# Nanobody variants against mosquito Cu-Zn superoxide dismutase

The target was superoxide dismutase [Cu-Zn] from Culicidae.

Target sequence: MFCYFQLEGGSVVITGYVEGLSPGKHGLHIHEFGDFSRGCLSTGPHYNPYGNDHGGPDDENRHIGDLGNIVAHITGLAKIQLVDRKITLVGEHSILGRTLCVTEYEDDLGKGGHDYSKTTGNSGNRLACAIIGVAREEYFPERGHLTTND

Starting nanobody: QWQLVESGGGLVQAGGSLRLSCTASGRPLSEALTGWYRQTAGNEREWVAHILNEGFTLYADSVKGRFTISRDNAKNTVYLQMNSLKPEDTAVYYCAAQPISNRVSLTPEAFKSWGQGTPVTVSS

This is the structural model for those sequences.
């Protein structure tokens, strides 16, 4: 998994890719902790500083870390090129130092009627996780370049 | 839904400039995230530039500093000013639009409104 993040005005642009996925939709989430002491298991819950329920990215009631689904091609490649208006790289609720995670299954966006729908989106195991770190400015002169080495 | 028509493509020498236009009907482009994509034979469409609902612009690394995207809401038109053109910029250029939302994908699959394309050839 390789991703980087750019702050553009009030929005964050996420660019990258994930390989080796089963074709179809996979959940994309930001988890609270950049703690890999137990791999993806130590990264904690979805980043949720306001205490909301899990939702889709267009819901008002969503975790800050609720970035919806990405789509893997038949080759197992998912390109990530998206903009989100709820996440930030500055201030108290910055996602820097937290974890980006791709899930085993589709995120039901809080609407699946399952016990896990309001927490994880019933999206299964965490397949790929990477810490959202600060990159050197020479790669990303407007903001820090965030690279994942998954 | 947007109906999009590109224009302004053609043949130009390397180092030259072109300005592409994308005029919409059906809905205002002020309600859209609009982008330019390009495609060479046998390859997937690659993103070139986007203009966000707030007017912020995004560019692929290969075109940063050379291309400028802009929008004129009164004319319902998005432009791509292409300067310092290189032979590798040769492609069919497509305009695309999608609705504004909190989270939008910039991959070609997220866009349901596309123009028919305008060819650009940059000769060495």
């Amino acid at each position: 998994m390789f991703c980087y993040f750019q702050l553009e005005g009030g929005s964050v642009v996420i660019t990258g890719y994930v390989e080796g996925l089963s074709p179809g939709k996979h959940g994309l989430h930001i988890h609270e902790f950049g703690d890999f002491s137990r791999g993806c298991l130590s990264t904690g819950p979805h980043y949720n500083p306001y205490g909301n329920d899990h939702g889709g990215p267009d819901d008002e009631n969503r975790h800050i870390g609720d970035l919806g689904n990405i789509v893997a091609h038949i080759t197992g490649l998912a390109k990530i090129q998206l903009v989100d208006r709820k996440i930030t790289l500055v201030g108290e609720h910055s996602i820097l130092g937290r974890t980006l995670c791709v899930t085993e299954y589709e995120d039901d966006l809080g609407k699946g009627g399952h016990d896990y729908s309001k927490t994880t989106g019933n999206s299964g195991n965490r397949l790929a996780c990477a810490i959202i770190g600060v990159a050197r400015e020479e790669y990303f002169p407007e903001r820090g370049h965030l690279t994942t080495n998954d | 839904q947007w109906q999009l028509v590109e224009s302004g493509g053609g043949l130009v020498q390397a180092g030259g400039s072109l300005r592409l236009s994308c005029t919409a009907s059906g809905r205002p482009l002020s309600e859209a995230l609009t982008g330019w994509y390009r495609q060479t034979a046998g390859n997937e469409r690659e993103w070139v530039a986007h203009i966000l609902n707030e007017g912020f612009t995004l560019y692929a690394d290969s075109v940063k500093g050379r291309f400028t995207i802009s929008r004129d809401n009164a004319k319902n038109t998005v432009y791509l000013q292409m300067n310092s053109l290189k032979p590798e910029d040769t492609a069919v250029y497509y305009c695309a639009a999608q609705p504004i939302s909190n989270r939008v994908s910039l991959t070609p699959e997220a866009f349901k409104s596309w123009g028919q394309g305008t060819p650009v050839t940059v000769s060495s």

Every structure and every effect on binding described here was predicted by computer, and none was measured.

## The CDR3 loop

The binder with L106N in CDR3 (numbered sequentially along each chain) was a weaker predicted hit than the starting design, the first incumbent. Neither could be placed reliably on the target, so contacts did not explain the cost of exchanging leucine for a polar amide. L106 stayed.

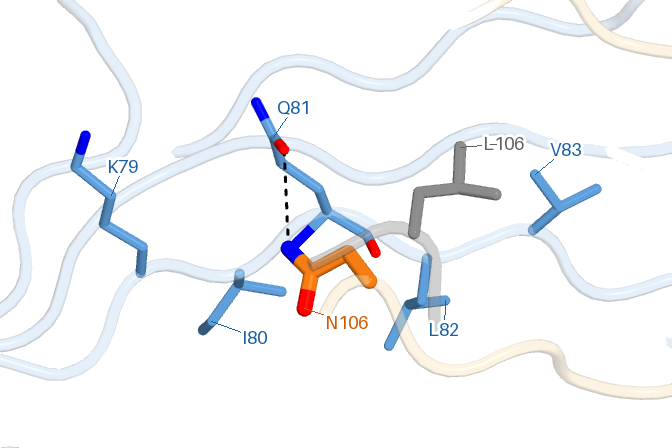
L106N, with the old side chain in gray, the new one in orange and target residues K79 to V83 in blue. Only one of the repeated predictions is pictured each time, with dashes for its possible hydrogen bonds; only those that persist from model to model count as bonds in the text.

Judged against the incumbent, the V104M variant's modelled hold on the target was firmer. A defined binding pose emerged, in which M104 made a backbone-to-backbone hydrogen bond with V83 on a target strand and lay against target V83 and R85. Methionine's longer, unbranched side chain probably reached across this surface better than valine. This variant became the incumbent.

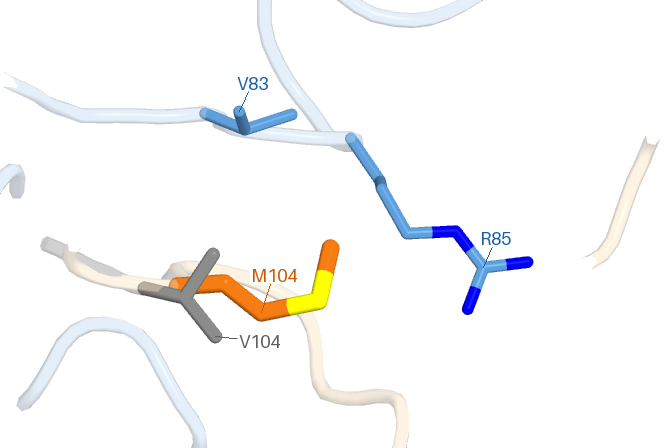
V104M beside target V83 and R85.

Predicted binding after I100A was on par with that of the incumbent. I100 had rested against target R85, which alanine only grazed, while binder N53 gained a hydrogen bond to that arginine. Either the packing mattered little or the new bond compensated. I100 was retained.

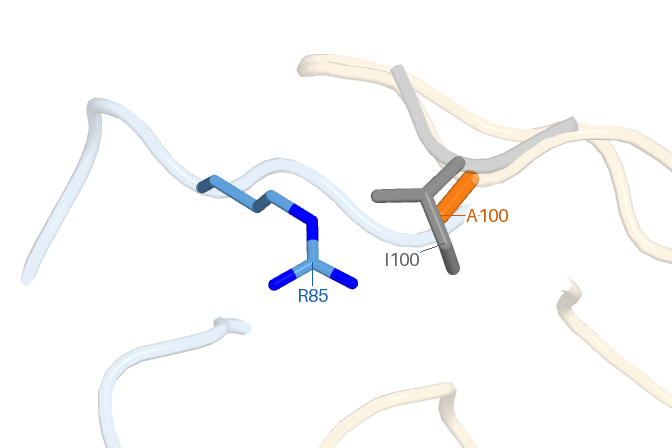
I100A beside target R85.

The binder with T107S was computed to be a comparable hit to the incumbent. Threonine and serine both merely brushed target Q81, suggesting that the threonine methyl group contributed little. The substitution was not carried forward.

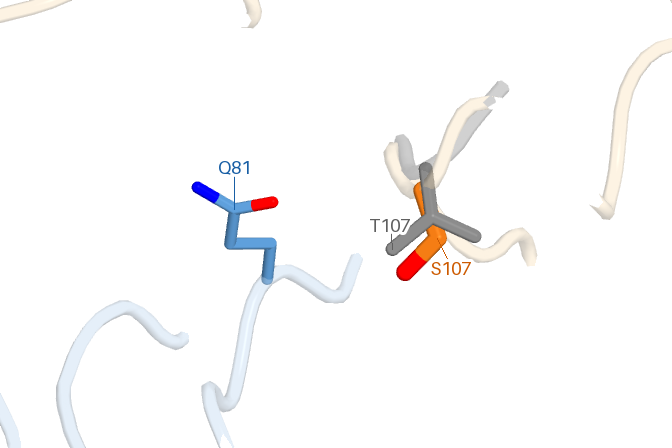
T107S near target Q81.

## CDR3 against the target's loops and strand

The N102G variant's predicted hold was far looser than the incumbent's. N102 had bridged two target loops, hydrogen bonding to the P57 backbone and packing against D58 and K86, while its own backbone bonded to target D58 and R85. With glycine, no dependable pose remained. Losing the side chain and making CDR3 more flexible could both have contributed.

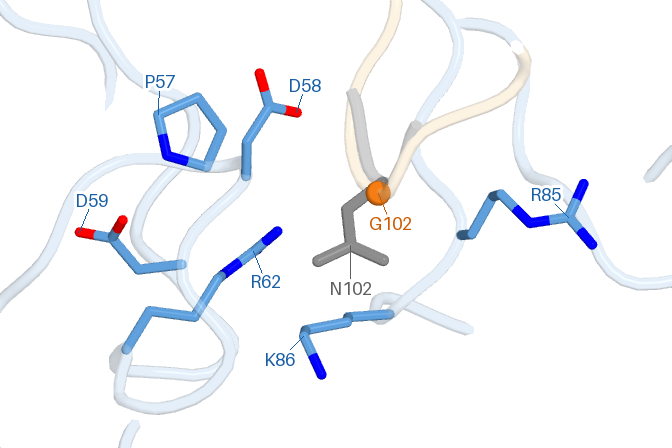
N102G among target P57, D58, R85 and K86.

Computed binding after R103D and S105Q together was far worse than the incumbent's. R103 had packed against target P57 and L82, hydrogen bonded to the backbones of target L67 and N69, and used its own backbone to bond with target D58. S105 had only skimmed target Q81 and L82. The variant's placement was uncertain. Aspartate cannot replace arginine as a long hydrogen bond donor, and glutamine needs more room than serine, but neither substitution could be blamed alone.

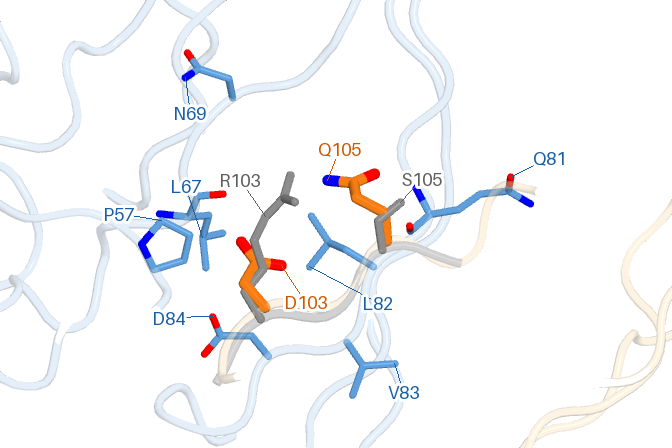
R103D and S105Q with target P57, L67, N69, Q81 and L82.

With M104I, the binder was a far weaker predicted hit than the incumbent. The pose in which methionine met target V83 and R85 gave way to no reliable arrangement. Isoleucine, like the original valine, branches next to the backbone, so shape seemed to matter here beyond hydrophobicity. M104 stayed.

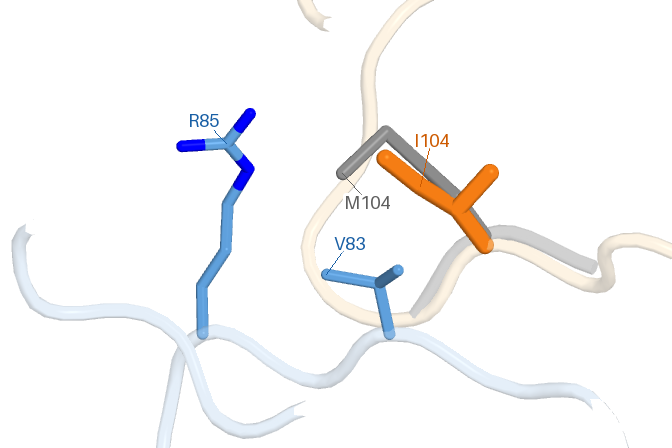
M104I next to target V83 and R85.

Against the incumbent, the T107L variant's modelled hold was firmer. Where threonine had hardly reached target Q81, leucine packed against both K79 and Q81 on the target strand, and binder framework residue E44 gained a salt bridge to K79. Lysine and glutamine have hydrocarbon stems beneath their polar ends, which plausibly suited the larger nonpolar side chain. The incumbent now carried V104M and T107L.

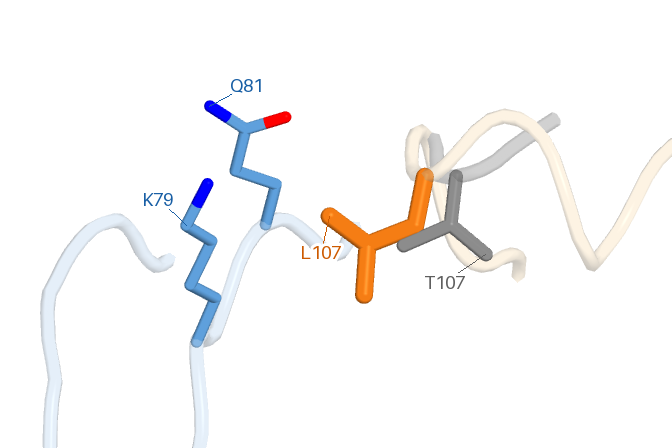
T107L alongside target K79 and Q81.

Binding after R103P was predicted to match the incumbent's. Proline gave up the arginine's hydrogen bonds and sat against target P57, L67 and D84. Binder N102 also lost its bonds to target P57 and D58 and its packing on D58. In exchange, binder L58 met target V83, binder S101 met target P57, and binder K64 formed a salt bridge with target E8. Gains and losses apparently balanced, and R103 was kept.

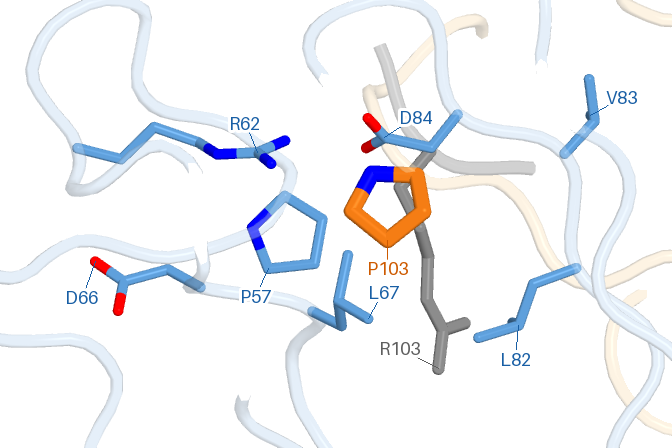
R103P among target P57, L67, L82 and D84.

The binder with M104Y was a weaker computed hit than the incumbent. Tyrosine preserved the backbone bond and packing with target V83 but lost the packing against target R85. Binder R103 gained contact with target D84, yet its backbone bond to target D58 disappeared, as did binder N102's packing there. The rigid ring probably fitted less well than flexible methionine.

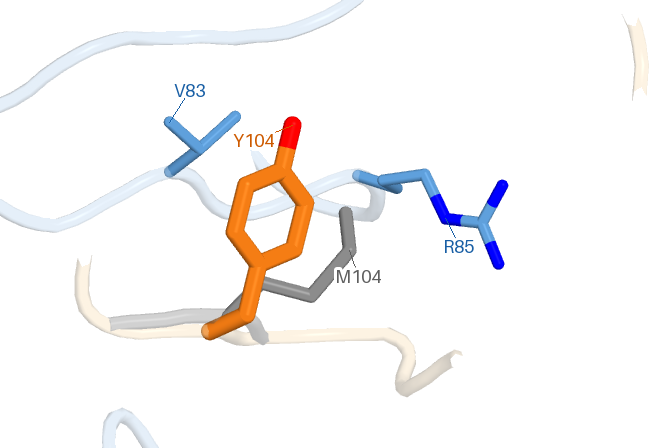
M104Y with target V83 and R85.

## The CDR2 and CDR3 surfaces

With L58H in CDR2, the modelled hold was neither firmer nor looser than the incumbent's. Histidine lay against target E8 and V13 as leucine had, and added a hydrogen bond to the E8 backbone. The cost of removing water from a polar ring may have offset that bond. Binder L58 remained.

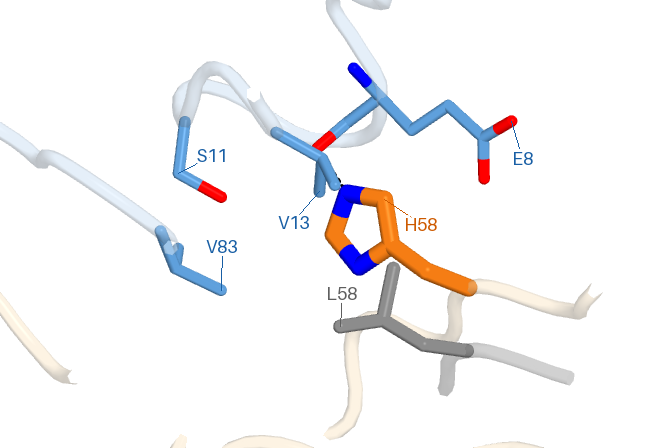
L58H near target E8, S11, V13 and V83.

Predicted binding after S105K in CDR3 was far worse than the incumbent's. Serine had made only glancing contact with target Q81 and L82, yet lysine left the binder without a credible pose. The earlier variant containing S105Q had fared similarly, consistent with limited room here, although lysine's charge may also have mattered.

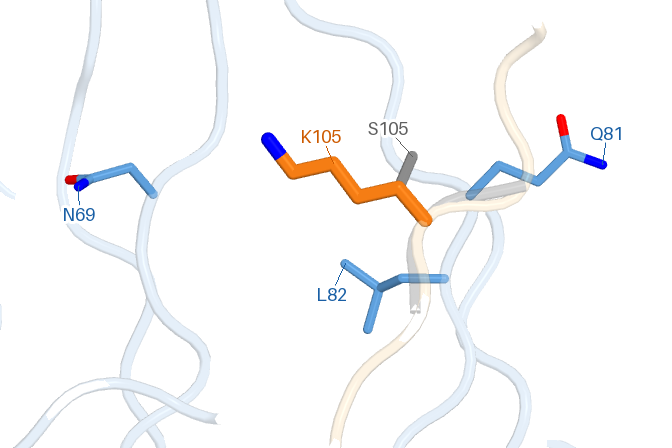
S105K near target N69, Q81 and L82.

N102G, now tried with L107 present, gave a weaker predicted hit than the incumbent. This time the pose survived, along with the glycine backbone's bonds to target D58 and R85. The bond to target P57 and the packing against target D58 and K86 were gone, suggesting that the side chain contributed even when the backbone stayed engaged.

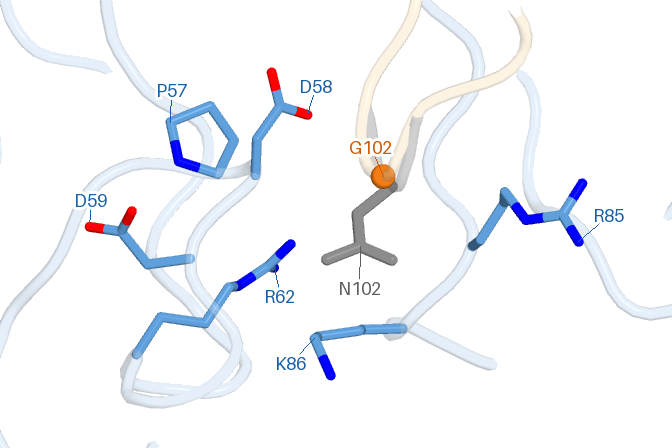
N102G with target P57, D58, R85 and K86.

The variant combining F56I in CDR2 with N102R had a looser computed hold than the incumbent. I56 kept contact with target G9 and added E8. R102 retained its backbone bonds, bonded to the target D58 backbone and lay along the acidic D58, D59 and E60, but brought its positive charge close to target K86. Binder N53 gained a bond to target R85 and binder R103 met target D84, while R103 lost its bond to D58 and binder M104 its packing on R85. Repulsion and disturbed neighbours were plausible causes, though the two substitutions were not separated.

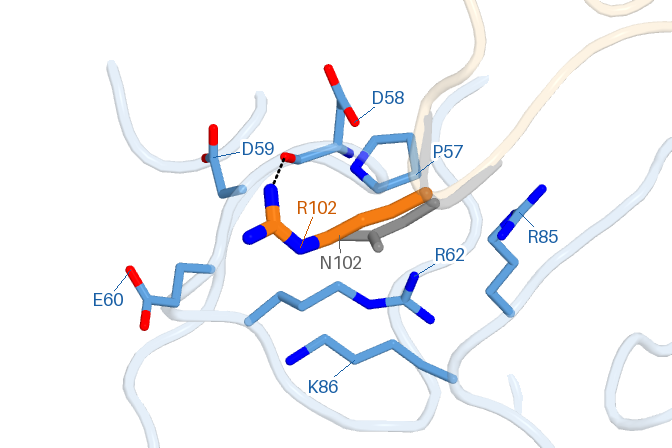
N102R among target D58, D59, E60, R85 and K86.

L106N, repeated in this background, gave a far weaker predicted hit than the incumbent. L106 had paired its backbone with target Q81 and packed against target Q81 and V83, whereas the asparagine variant could not be positioned with confidence. A polar amide probably made a poor partner for this partly nonpolar strand surface, which also fitted the first L106N result.

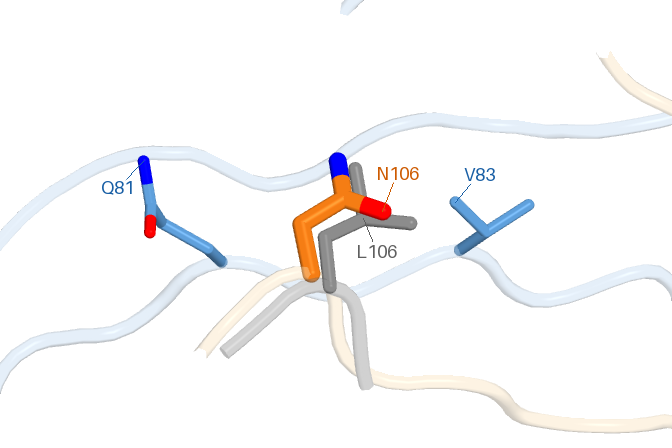
L106N beside target Q81 and V83.

Judged against the incumbent, the M104L variant's expected hold was looser. Leucine kept the backbone bond to target V83 but packed against neither V83 nor R85, and a new bond from binder N53 to target R85 evidently did not compensate. Methionine had now outranked valine, isoleucine, tyrosine and leucine, perhaps because it alone combined reach with a slender shape.

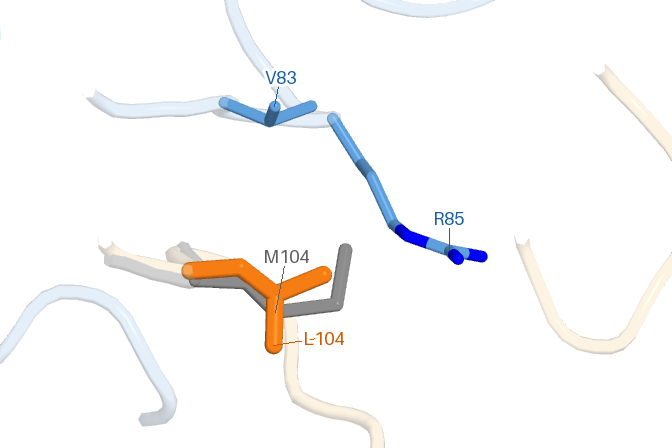
M104L beside target V83 and R85.

Predicted binding after G55D in CDR2 and N102W in CDR3 was better than the incumbent's. W102 kept the backbone bonds to target D58 and R85 and lost the bond to P57, but packed against target D58, R85 and K86 and hydrogen bonded to target E60. D55 lightly touched target E8 and G9, where glycine had made no steady contact, and binder F56 shifted from target G9 onto S11, V13 and V83. The broad indole ring, the repositioned phenylalanine or both could have accounted for the gain. Both substitutions were kept.

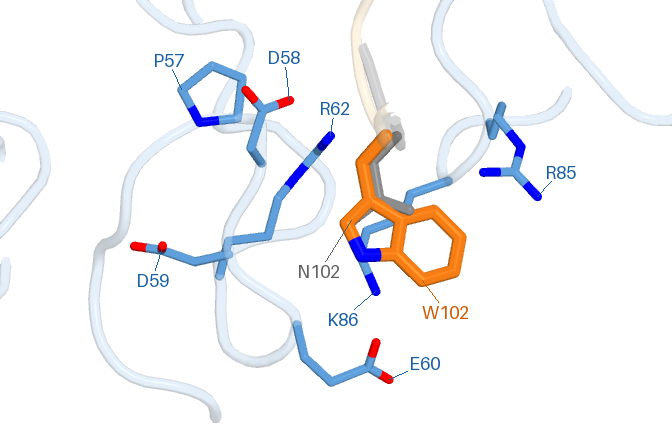
N102W among target D58, E60, R85 and K86.

## The whole interface

The best design carried G55D, N102W, V104M and T107L. It ranked far above the start in predicted binding, and its interface was modelled with confidence.

Final nanobody: QWQLVESGGGLVQAGGSLRLSCTASGRPLSEALTGWYRQTAGNEREWVAHILNEDFTLYADSVKGRFTISRDNAKNTVYLQMNSLKPEDTAVYYCAAQPISWRMSLLPEAFKSWGQGTPVTVSS

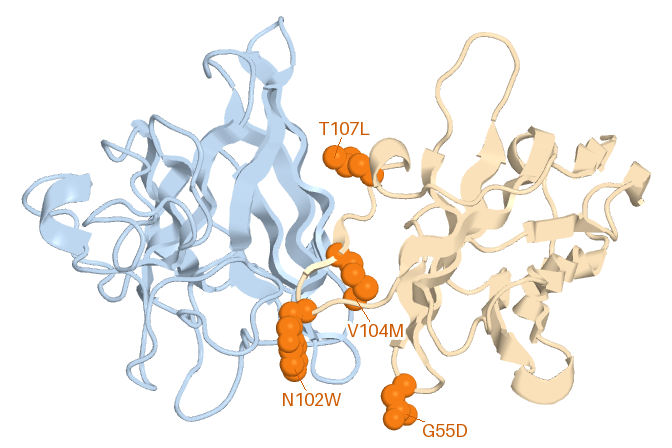
The final complex, with the target in pale blue, the binder in pale orange and side chains that differ from the start as orange spheres.

The predictions favored a CDR3 that paired its backbone with target Q81, V83 and R85 through binder positions 106, 104 and 102. Along that stretch they preferred methionine at 104 and leucine at both 106 and 107, with framework E44 meeting target K79. Position 102 did best with a neutral side chain able to pack and hydrogen bond between the target's D58 and K86 loops: asparagine, or tryptophan when accompanied by G55D. Binder R103 reached the backbones of target L67 and N69, although proline ranked comparably through different contacts. In CDR2, F56 and L58 covered the target patch around E8 and V13, and histidine was tolerated at 58.

The predictions disfavored glycine at binder position 102, branched or aromatic replacements at 104, lysine in place of the small serine at 105, and asparagine at 106. They also ran against R103D with S105Q and against F56I with N102R, each assessed only as a pair.